# Mutations in an antibody Fv against a bacterial ferredoxin

Target, a bacterial ferredoxin: MKVKVIRDLCIGAASCVVIAPKVFQLDSEGKAIVLDQKGMSDQIILDAAKSCPTQAIIVEDDEGNQLYP

Starting Fv: VH: EVQLLESGGGLVQPGGSLRLSCAASGFTVSEYYMSWVRQAPGKGLEWVSSIVGRRGRIYYADSVKGRFTISRDNSKNTLYLQMNSLRAEDTAVYYCARVNKKKGKDAAAFDVWGQGTTVTVSS VL: QAVLTQPASLSASPGASASLTCTLRSGINVGIYSVYWYQQKPGSPPQYLLRYLTDSIKQQGSGVPSRFSGSKDASANAGILLISGLQSEDEADYYCMIYDGTDVVFGGGTKLTVL

Predicted complex (target, then binder):
Amino acid sequence: MKVKVIRDLCIGAASCVVIAPKVFQLDSEGKAIVLDQKGMSDQIILDAAKSCPTQAIIVEDDEGNQLYP
Amino acid sequence: EVQLLESGGGLVQPGGSLRLSCAASGFTVSEYYMSWVRQAPGKGLEWVSSIVGRRGRIYYADSVKGRFTISRDNSKNTLYLQMNSLRAEDTAVYYCARVNKKKGKDAAAFDVWGQGTTVTVSS
Amino acid sequence: QAVLTQPASLSASPGASASLTCTLRSGINVGIYSVYWYQQKPGSPPQYLLRYLTDSIKQQGSGVPSRFSGSKDASANAGILLISGLQSEDEADYYCMIYDGTDVVFGGGTKLTVL
């Protein structure tokens, strides 16, 4: 499972960082960025993506198909 | 200076329509998460709808889906709310509000509000 | 059940502290939500006060005095707005807010009276 953050849509609500701290971090501008580590379950990653109020977090399978949103 | 000014409120019968406007100055509407938030007389705040960023993603509260349409005109830097099939429970002051996206620690709050425009739906 | 519940009213004396609660319904964990707070005086639009997610992820609104602060009570599943050193101008309605997915959800508001 791969994740991307659309930076222009990120408003910094930051729930994703608390839900999936091994996957997401806030940078110096308060925007979510993706870490290299993948130590969290697929469901937790999806829950983190669903927490974003602007749907700025894109989740894909390993073949590049968009799973969320 | 950053400002929002709502207009278009009035008295309308149930089943009627109104279009609200929110003229923005001091920033570009299409770059922000913009919302309509309403407040019935003597009641609390209720989110109505949002339009987000240059992509123009749109979200609605369940209570207004299918009846209200949010839009914007970028050449006029103006946000709109088309309200159809109005009901008595739609009676409220309607605020236009902007979500802060400034860099650093400032994030995601409704930091700019207009003065509101009043909609009354009554027979 | 409402997503966010606030007591309808609260009274406190000048100079004292007021603790305003915003309780999330069962099944929604306050720990993962930024809780935003707004103040509204009669005849005026709301004004942003602050948000609290964690001690390291929190924000004070521009010009908001430091006597306003946010926290959480995990055992009560609640966000907390603390107003210390109460002044008469703190008499207002206070609303909490969260983003519940793509929805914006406000609490019903608390009327704070300073006697």

HC and LC mark the binder's heavy and light chains. Numbering is sequential along each chain and follows no antibody scheme. All structures and binding changes here are computed predictions, not measurements.

The site centres on a target loop running through Ile11, Gly12, Ala13 and Ala14, where small side chains leave the backbone accessible. Target Val18, Ile19 and Leu26 offer hydrophobic surface to the LC, while a second loop, carrying Pro53, Thr54 and Gln55, meets both chains. The starting Fv is the first lead.

## Step 1: LC leucine 53 to tyrosine

This mutation is predicted to weaken the interaction greatly. LC Leu53, in CDR-L2, rests against target Ala14 and Val18. With tyrosine, the binder cannot be placed reliably, which suggests that a large ring with a polar tip fits this hydrophobic patch poorly.

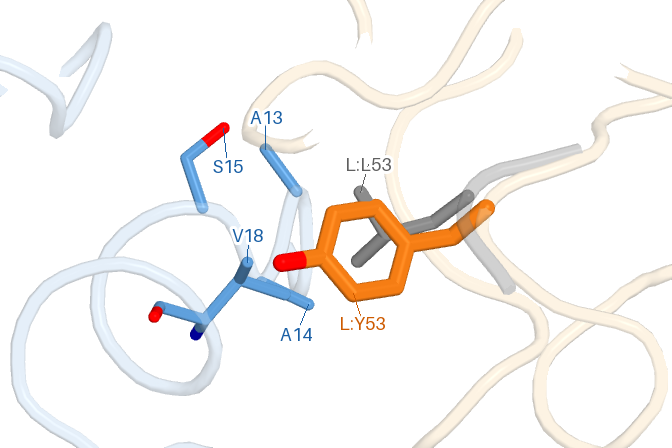
LC leucine 53 to tyrosine, overlaid on the earlier pose by target Ala13, Ala14, Ser15 and Val18, with the old side chain gray, the new one orange and target residues blue. Each close-up shows one of several predicted models, with close polar atoms joined by dashes; the discussion ignores those that don't recur across predictions.

## Step 2: LC threonine 54 to histidine

Swapping in histidine is expected to leave a much weaker binder. Both side chains only graze target Val18 from CDR-L2, but with histidine, nearby LC Ile57 loses its contact with target Leu26. The bulkier residue may change how the loop sits.

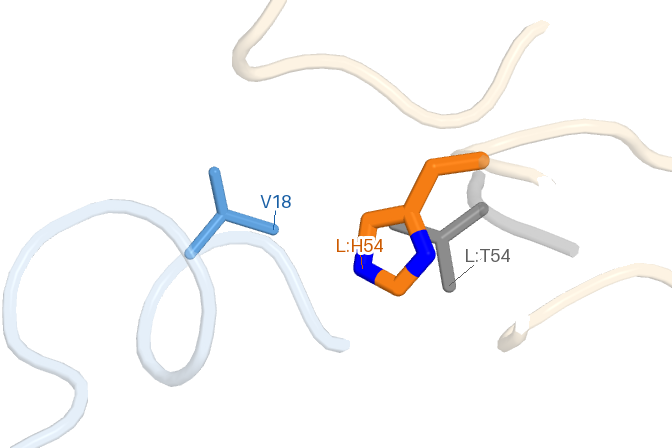
LC threonine 54 to histidine, beside target Val18.

## Step 3: HC tyrosine 33 to glycine

The change seems to hurt modelled binding badly. HC Tyr33, in CDR-H1, lies against target Ile11 and Thr54, bridging the two loops of the site. Glycine has no side chain to fill that space, and the variant yields no dependable binding mode.

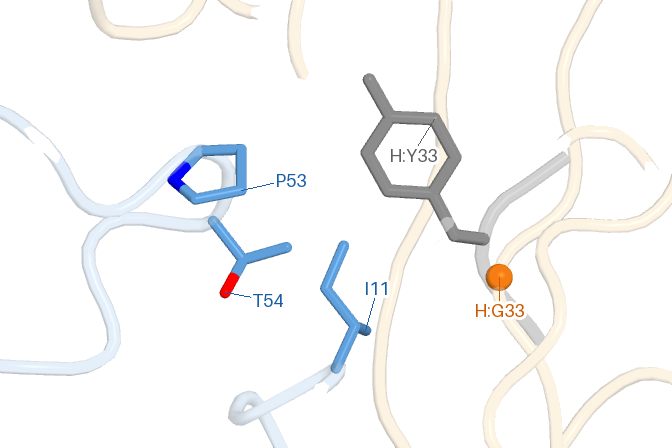
HC tyrosine 33 to glycine, with target Ile11, Pro53 and Thr54.

## Step 4: LC isoleucine 57 to threonine

Against the current lead, this variant is predicted to be far weaker. LC Ile57, in CDR-L2, makes a hydrophobic contact with target Leu26. Threonine keeps the branching but is shorter and polar, so it probably covers the leucine poorly, though its complex is too uncertain to confirm this.

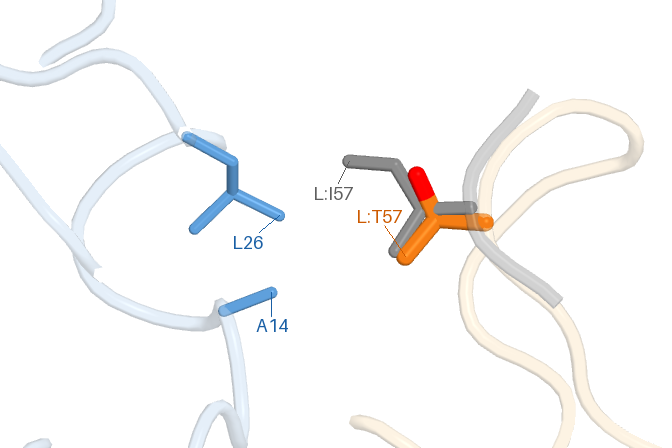
LC isoleucine 57 to threonine, with target Ala14 and Leu26.

## Step 5: HC tyrosine 33 to arginine

The prediction classes this mutant as strongly affinity-reducing. The ring against target Ile11 and Thr54 gives way to a flexible, charged chain, and no clear docking emerges. Together with glycine, this suggests that the position needs a broad, largely nonpolar face, for which length is no substitute.

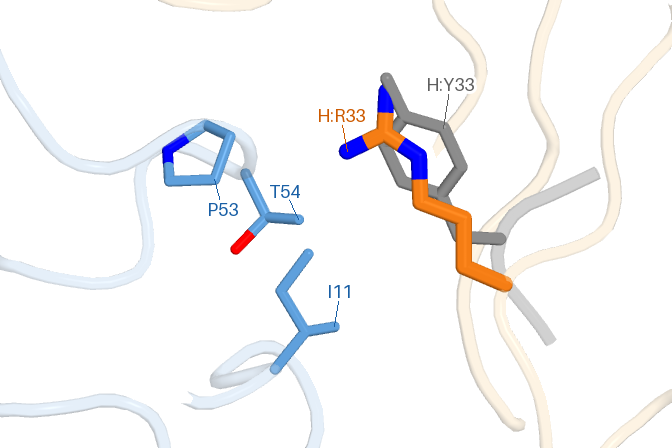
HC tyrosine 33 to arginine, with target Ile11, Pro53 and Thr54.

## Step 6: LC leucine 53 to phenylalanine

Our model suggests that phenylalanine severely hinders recognition. The leucine's fit against target Ala14 and Val18 again gives way to an unresolved complex. Since phenylalanine lacks tyrosine's hydroxyl, the ring's size or shape is the likely problem in both variants.

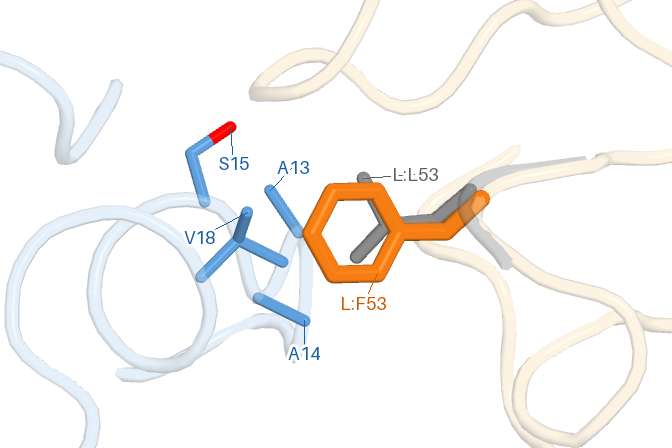
LC leucine 53 to phenylalanine, overlaid on the earlier pose by target Ala13, Ala14, Ser15 and Val18.

## Step 7: LC arginine 51 to methionine

Methionine here weakens the predicted interaction. LC Arg51, a framework residue, hydrogen-bonds to the backbone of target Gly12 and Ala13. Methionine cannot donate such bonds and finds no lasting contact, and LC Ile57 also comes away from target Leu26.

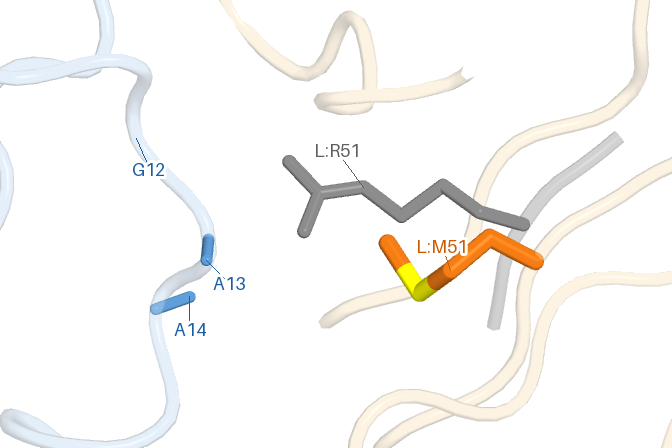
LC arginine 51 to methionine, with target Gly12, Ala13 and Ala14.

## Step 8: LC tyrosine 99 to leucine

With leucine swapped in, the Fv is expected to bind much more weakly. LC Tyr99, in CDR-L3, sits against target Pro53, a commonly favorable pairing of aromatic ring and proline. The variant has no trustworthy placement, perhaps because leucine cannot supply that flat surface.

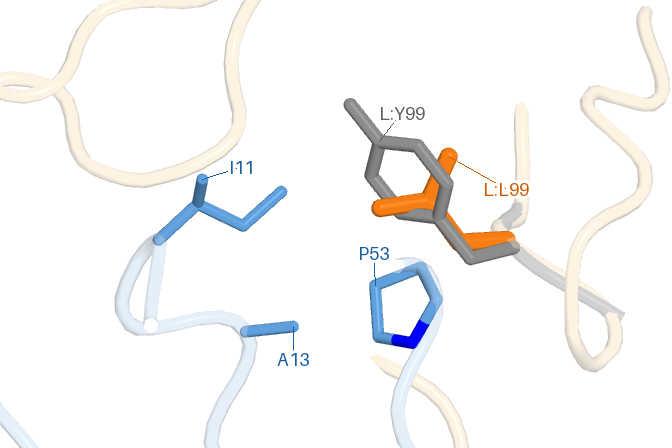
LC tyrosine 99 to leucine, with target Ile11, Ala13 and Pro53.

## Step 9: HC alanine 108 to aspartate

This change appears to do great harm to computed binding. HC Ala108, in CDR-H3, nestles against target Ile11 and Ala13 and shares a backbone-to-backbone hydrogen bond with Ile11. Aspartate contacts Ile11 and Gly12 and bonds to the Ala13 backbone, but loses the bond to Ile11. That loss and the cost of burying a charge probably outweigh the new bond.

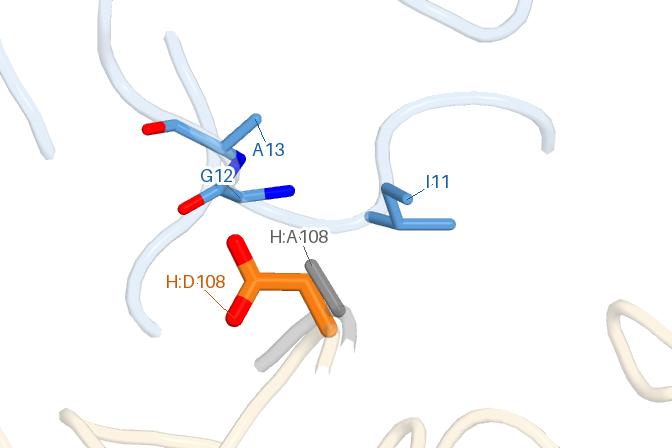
HC alanine 108 to aspartate, with target Ile11, Gly12 and Ala13.

## Step 10: HC glycine 104 to proline

Compared with the current lead, still the starting Fv, this variant is predicted to be stronger, and it becomes the lead. HC Gly104 only skims target Ser28, Glu29 and Gly30, whereas proline settles against Glu29. Target Asp8 also joins the interface: HC Lys101 forms a salt bridge with it and a hydrogen bond to its backbone, and the backbone of HC Arg54 bonds to it too. Proline restricts backbone motion, so it may hold CDR-H3 in a shape that supports these contacts.

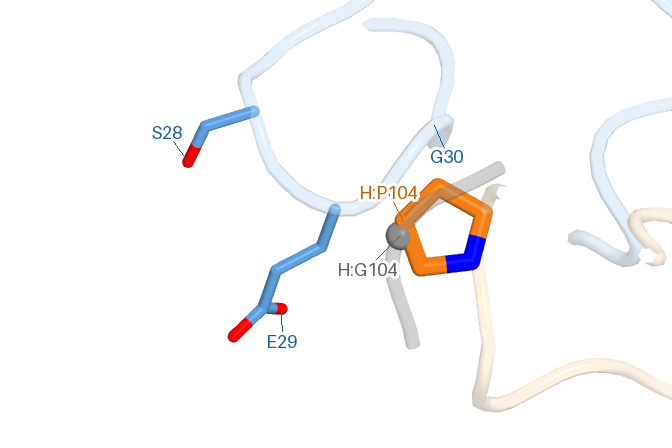
HC glycine 104 to proline, with target Ser28, Glu29 and Gly30.

## Step 11: HC lysine 103 to serine

This mutant is classed as affinity-enhancing in the prediction and is carried forward. HC Lys103, in CDR-H3, has no consistent target partner, and serine merely brushes target Glu29. HC Lys101 now lies near target Lys31, a like-charge pairing that would not normally help. The contacts do not explain the gain.

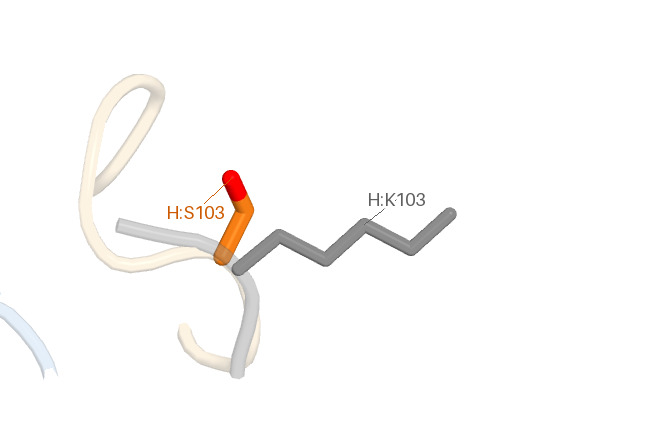
HC lysine 103 to serine, with no target residue near enough to be drawn.

## Step 12: HC alanine 108 to glycine

The model suggests that glycine enhances recognition, so it joins HC Pro104 and Ser103 in the current lead. Alanine's nonpolar contacts with target Ile11 and Ala13 disappear, while the backbone hydrogen bond to Ile11 stays. Read alongside aspartate, this suggests that the backbone bond matters most and that removing the methyl group lets the loops fit more comfortably.

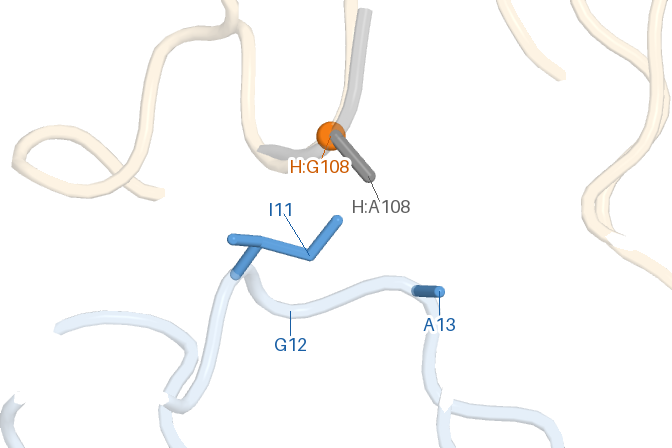
HC alanine 108 to glycine, with target Ile11, Gly12 and Ala13.

## Step 13: LC tyrosine 36 to isoleucine

The computed interaction weakens with this mutation. LC Tyr36, in CDR-L1, makes only glancing contact with target Gly12 and Ala13, and isoleucine keeps no regular contact. So small a loss hardly explains the result, although the ring may also support neighboring binder residues.

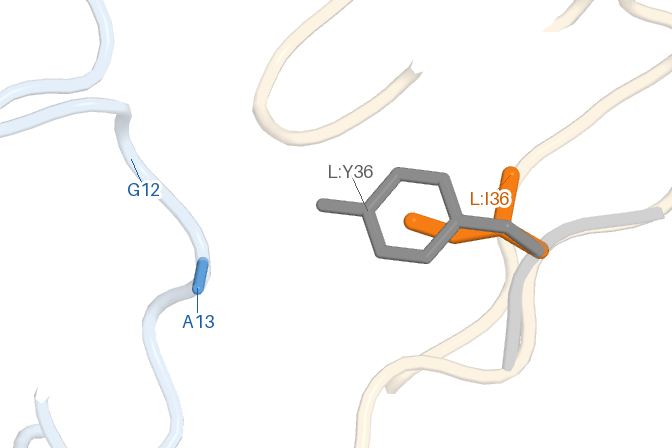
LC tyrosine 36 to isoleucine, with target Gly12 and Ala13.

## Step 14: LC threonine 54 to histidine

Putting histidine into the current lead is expected to give a far weaker binder, as it does in the starting Fv. This time the faint contact with target Val18 vanishes, and HC Arg57 loses its contact with target Leu9. In both backgrounds a contact elsewhere is lost, which points to a shift in how the Fv sits.

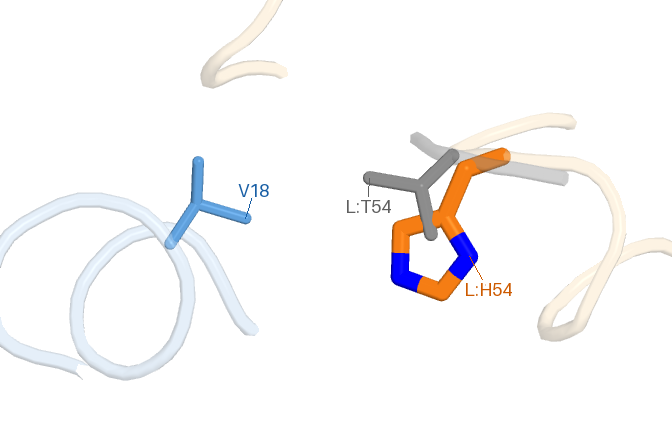
LC threonine 54 to histidine, with target Val18.

## Step 15: LC arginine 51 to asparagine

The change seems to hurt predicted binding and is not kept. In the current lead, LC Arg51 hydrogen-bonds to the backbone of target Gly12. Asparagine makes no persistent contact, and LC Tyr99 loses a contact with target Ala13. Methionine is long but nonpolar and asparagine polar but short, so the position probably needs both reach and a hydrogen-bond donor.

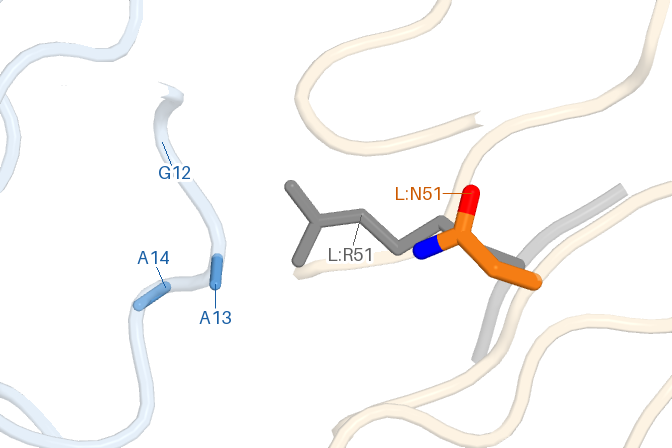
LC arginine 51 to asparagine, with target Gly12, Ala13 and Ala14.

## The resulting design

The best-ranked variant carries three CDR-H3 mutations: HC glycine 104 to proline, lysine 103 to serine and alanine 108 to glycine. It is predicted to bind far better than the starting Fv, and its interface is modelled with confidence.

Final Fv: VH: EVQLLESGGGLVQPGGSLRLSCAASGFTVSEYYMSWVRQAPGKGLEWVSSIVGRRGRIYYADSVKGRFTISRDNSKNTLYLQMNSLRAEDTAVYYCARVNKKSPKDAGAFDVWGQGTTVTVSS VL: QAVLTQPASLSASPGASASLTCTLRSGINVGIYSVYWYQQKPGSPPQYLLRYLTDSIKQQGSGVPSRFSGSKDASANAGILLISGLQSEDEADYYCMIYDGTDVVFGGGTKLTVL

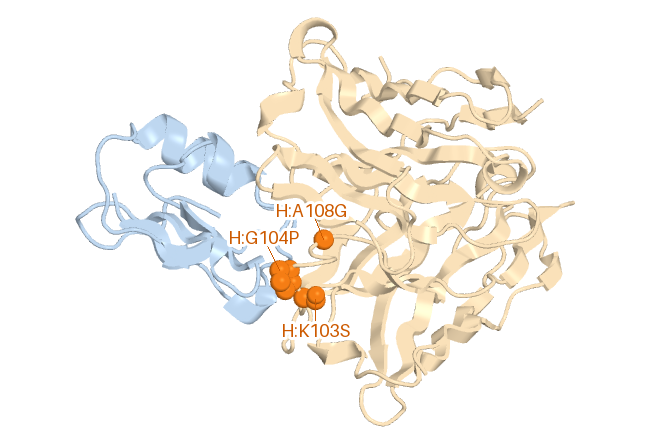
The whole final complex, with the target pale blue, the binder pale orange and the side chains that differ from the start as orange spheres.

## What this target wants from a binder

The predictions favor hydrogen bonds to the backbone of the target's Ile11 to Ala13 loop. These come from the main chain of HC 108, where glycine fares best, and from a long donor, arginine, at LC 51. Around them, the predictions favor aromatic rings at HC 33, against target Ile11 and Thr54, and at LC 99, against target Pro53. Branched hydrophobic residues suit LC 53, against target Ala14 and Val18, and LC 57, against target Leu26.

In CDR-H3, serine is preferred to lysine at HC 103 and proline to glycine at HC 104, the latter coming with a salt bridge from HC Lys101 to target Asp8. HC Arg57 and Tyr59 bond to target Thr54 and Gln55, and LC Ser34 to target Ala13, but their importance is untested.

The predictions disfavor rings at LC 53 and LC 54, aspartate at HC 108, a shorter polar residue at LC 57, and loss of reach or polarity at LC 51. They also favor keeping the tyrosines at HC 33, LC 36 and LC 99.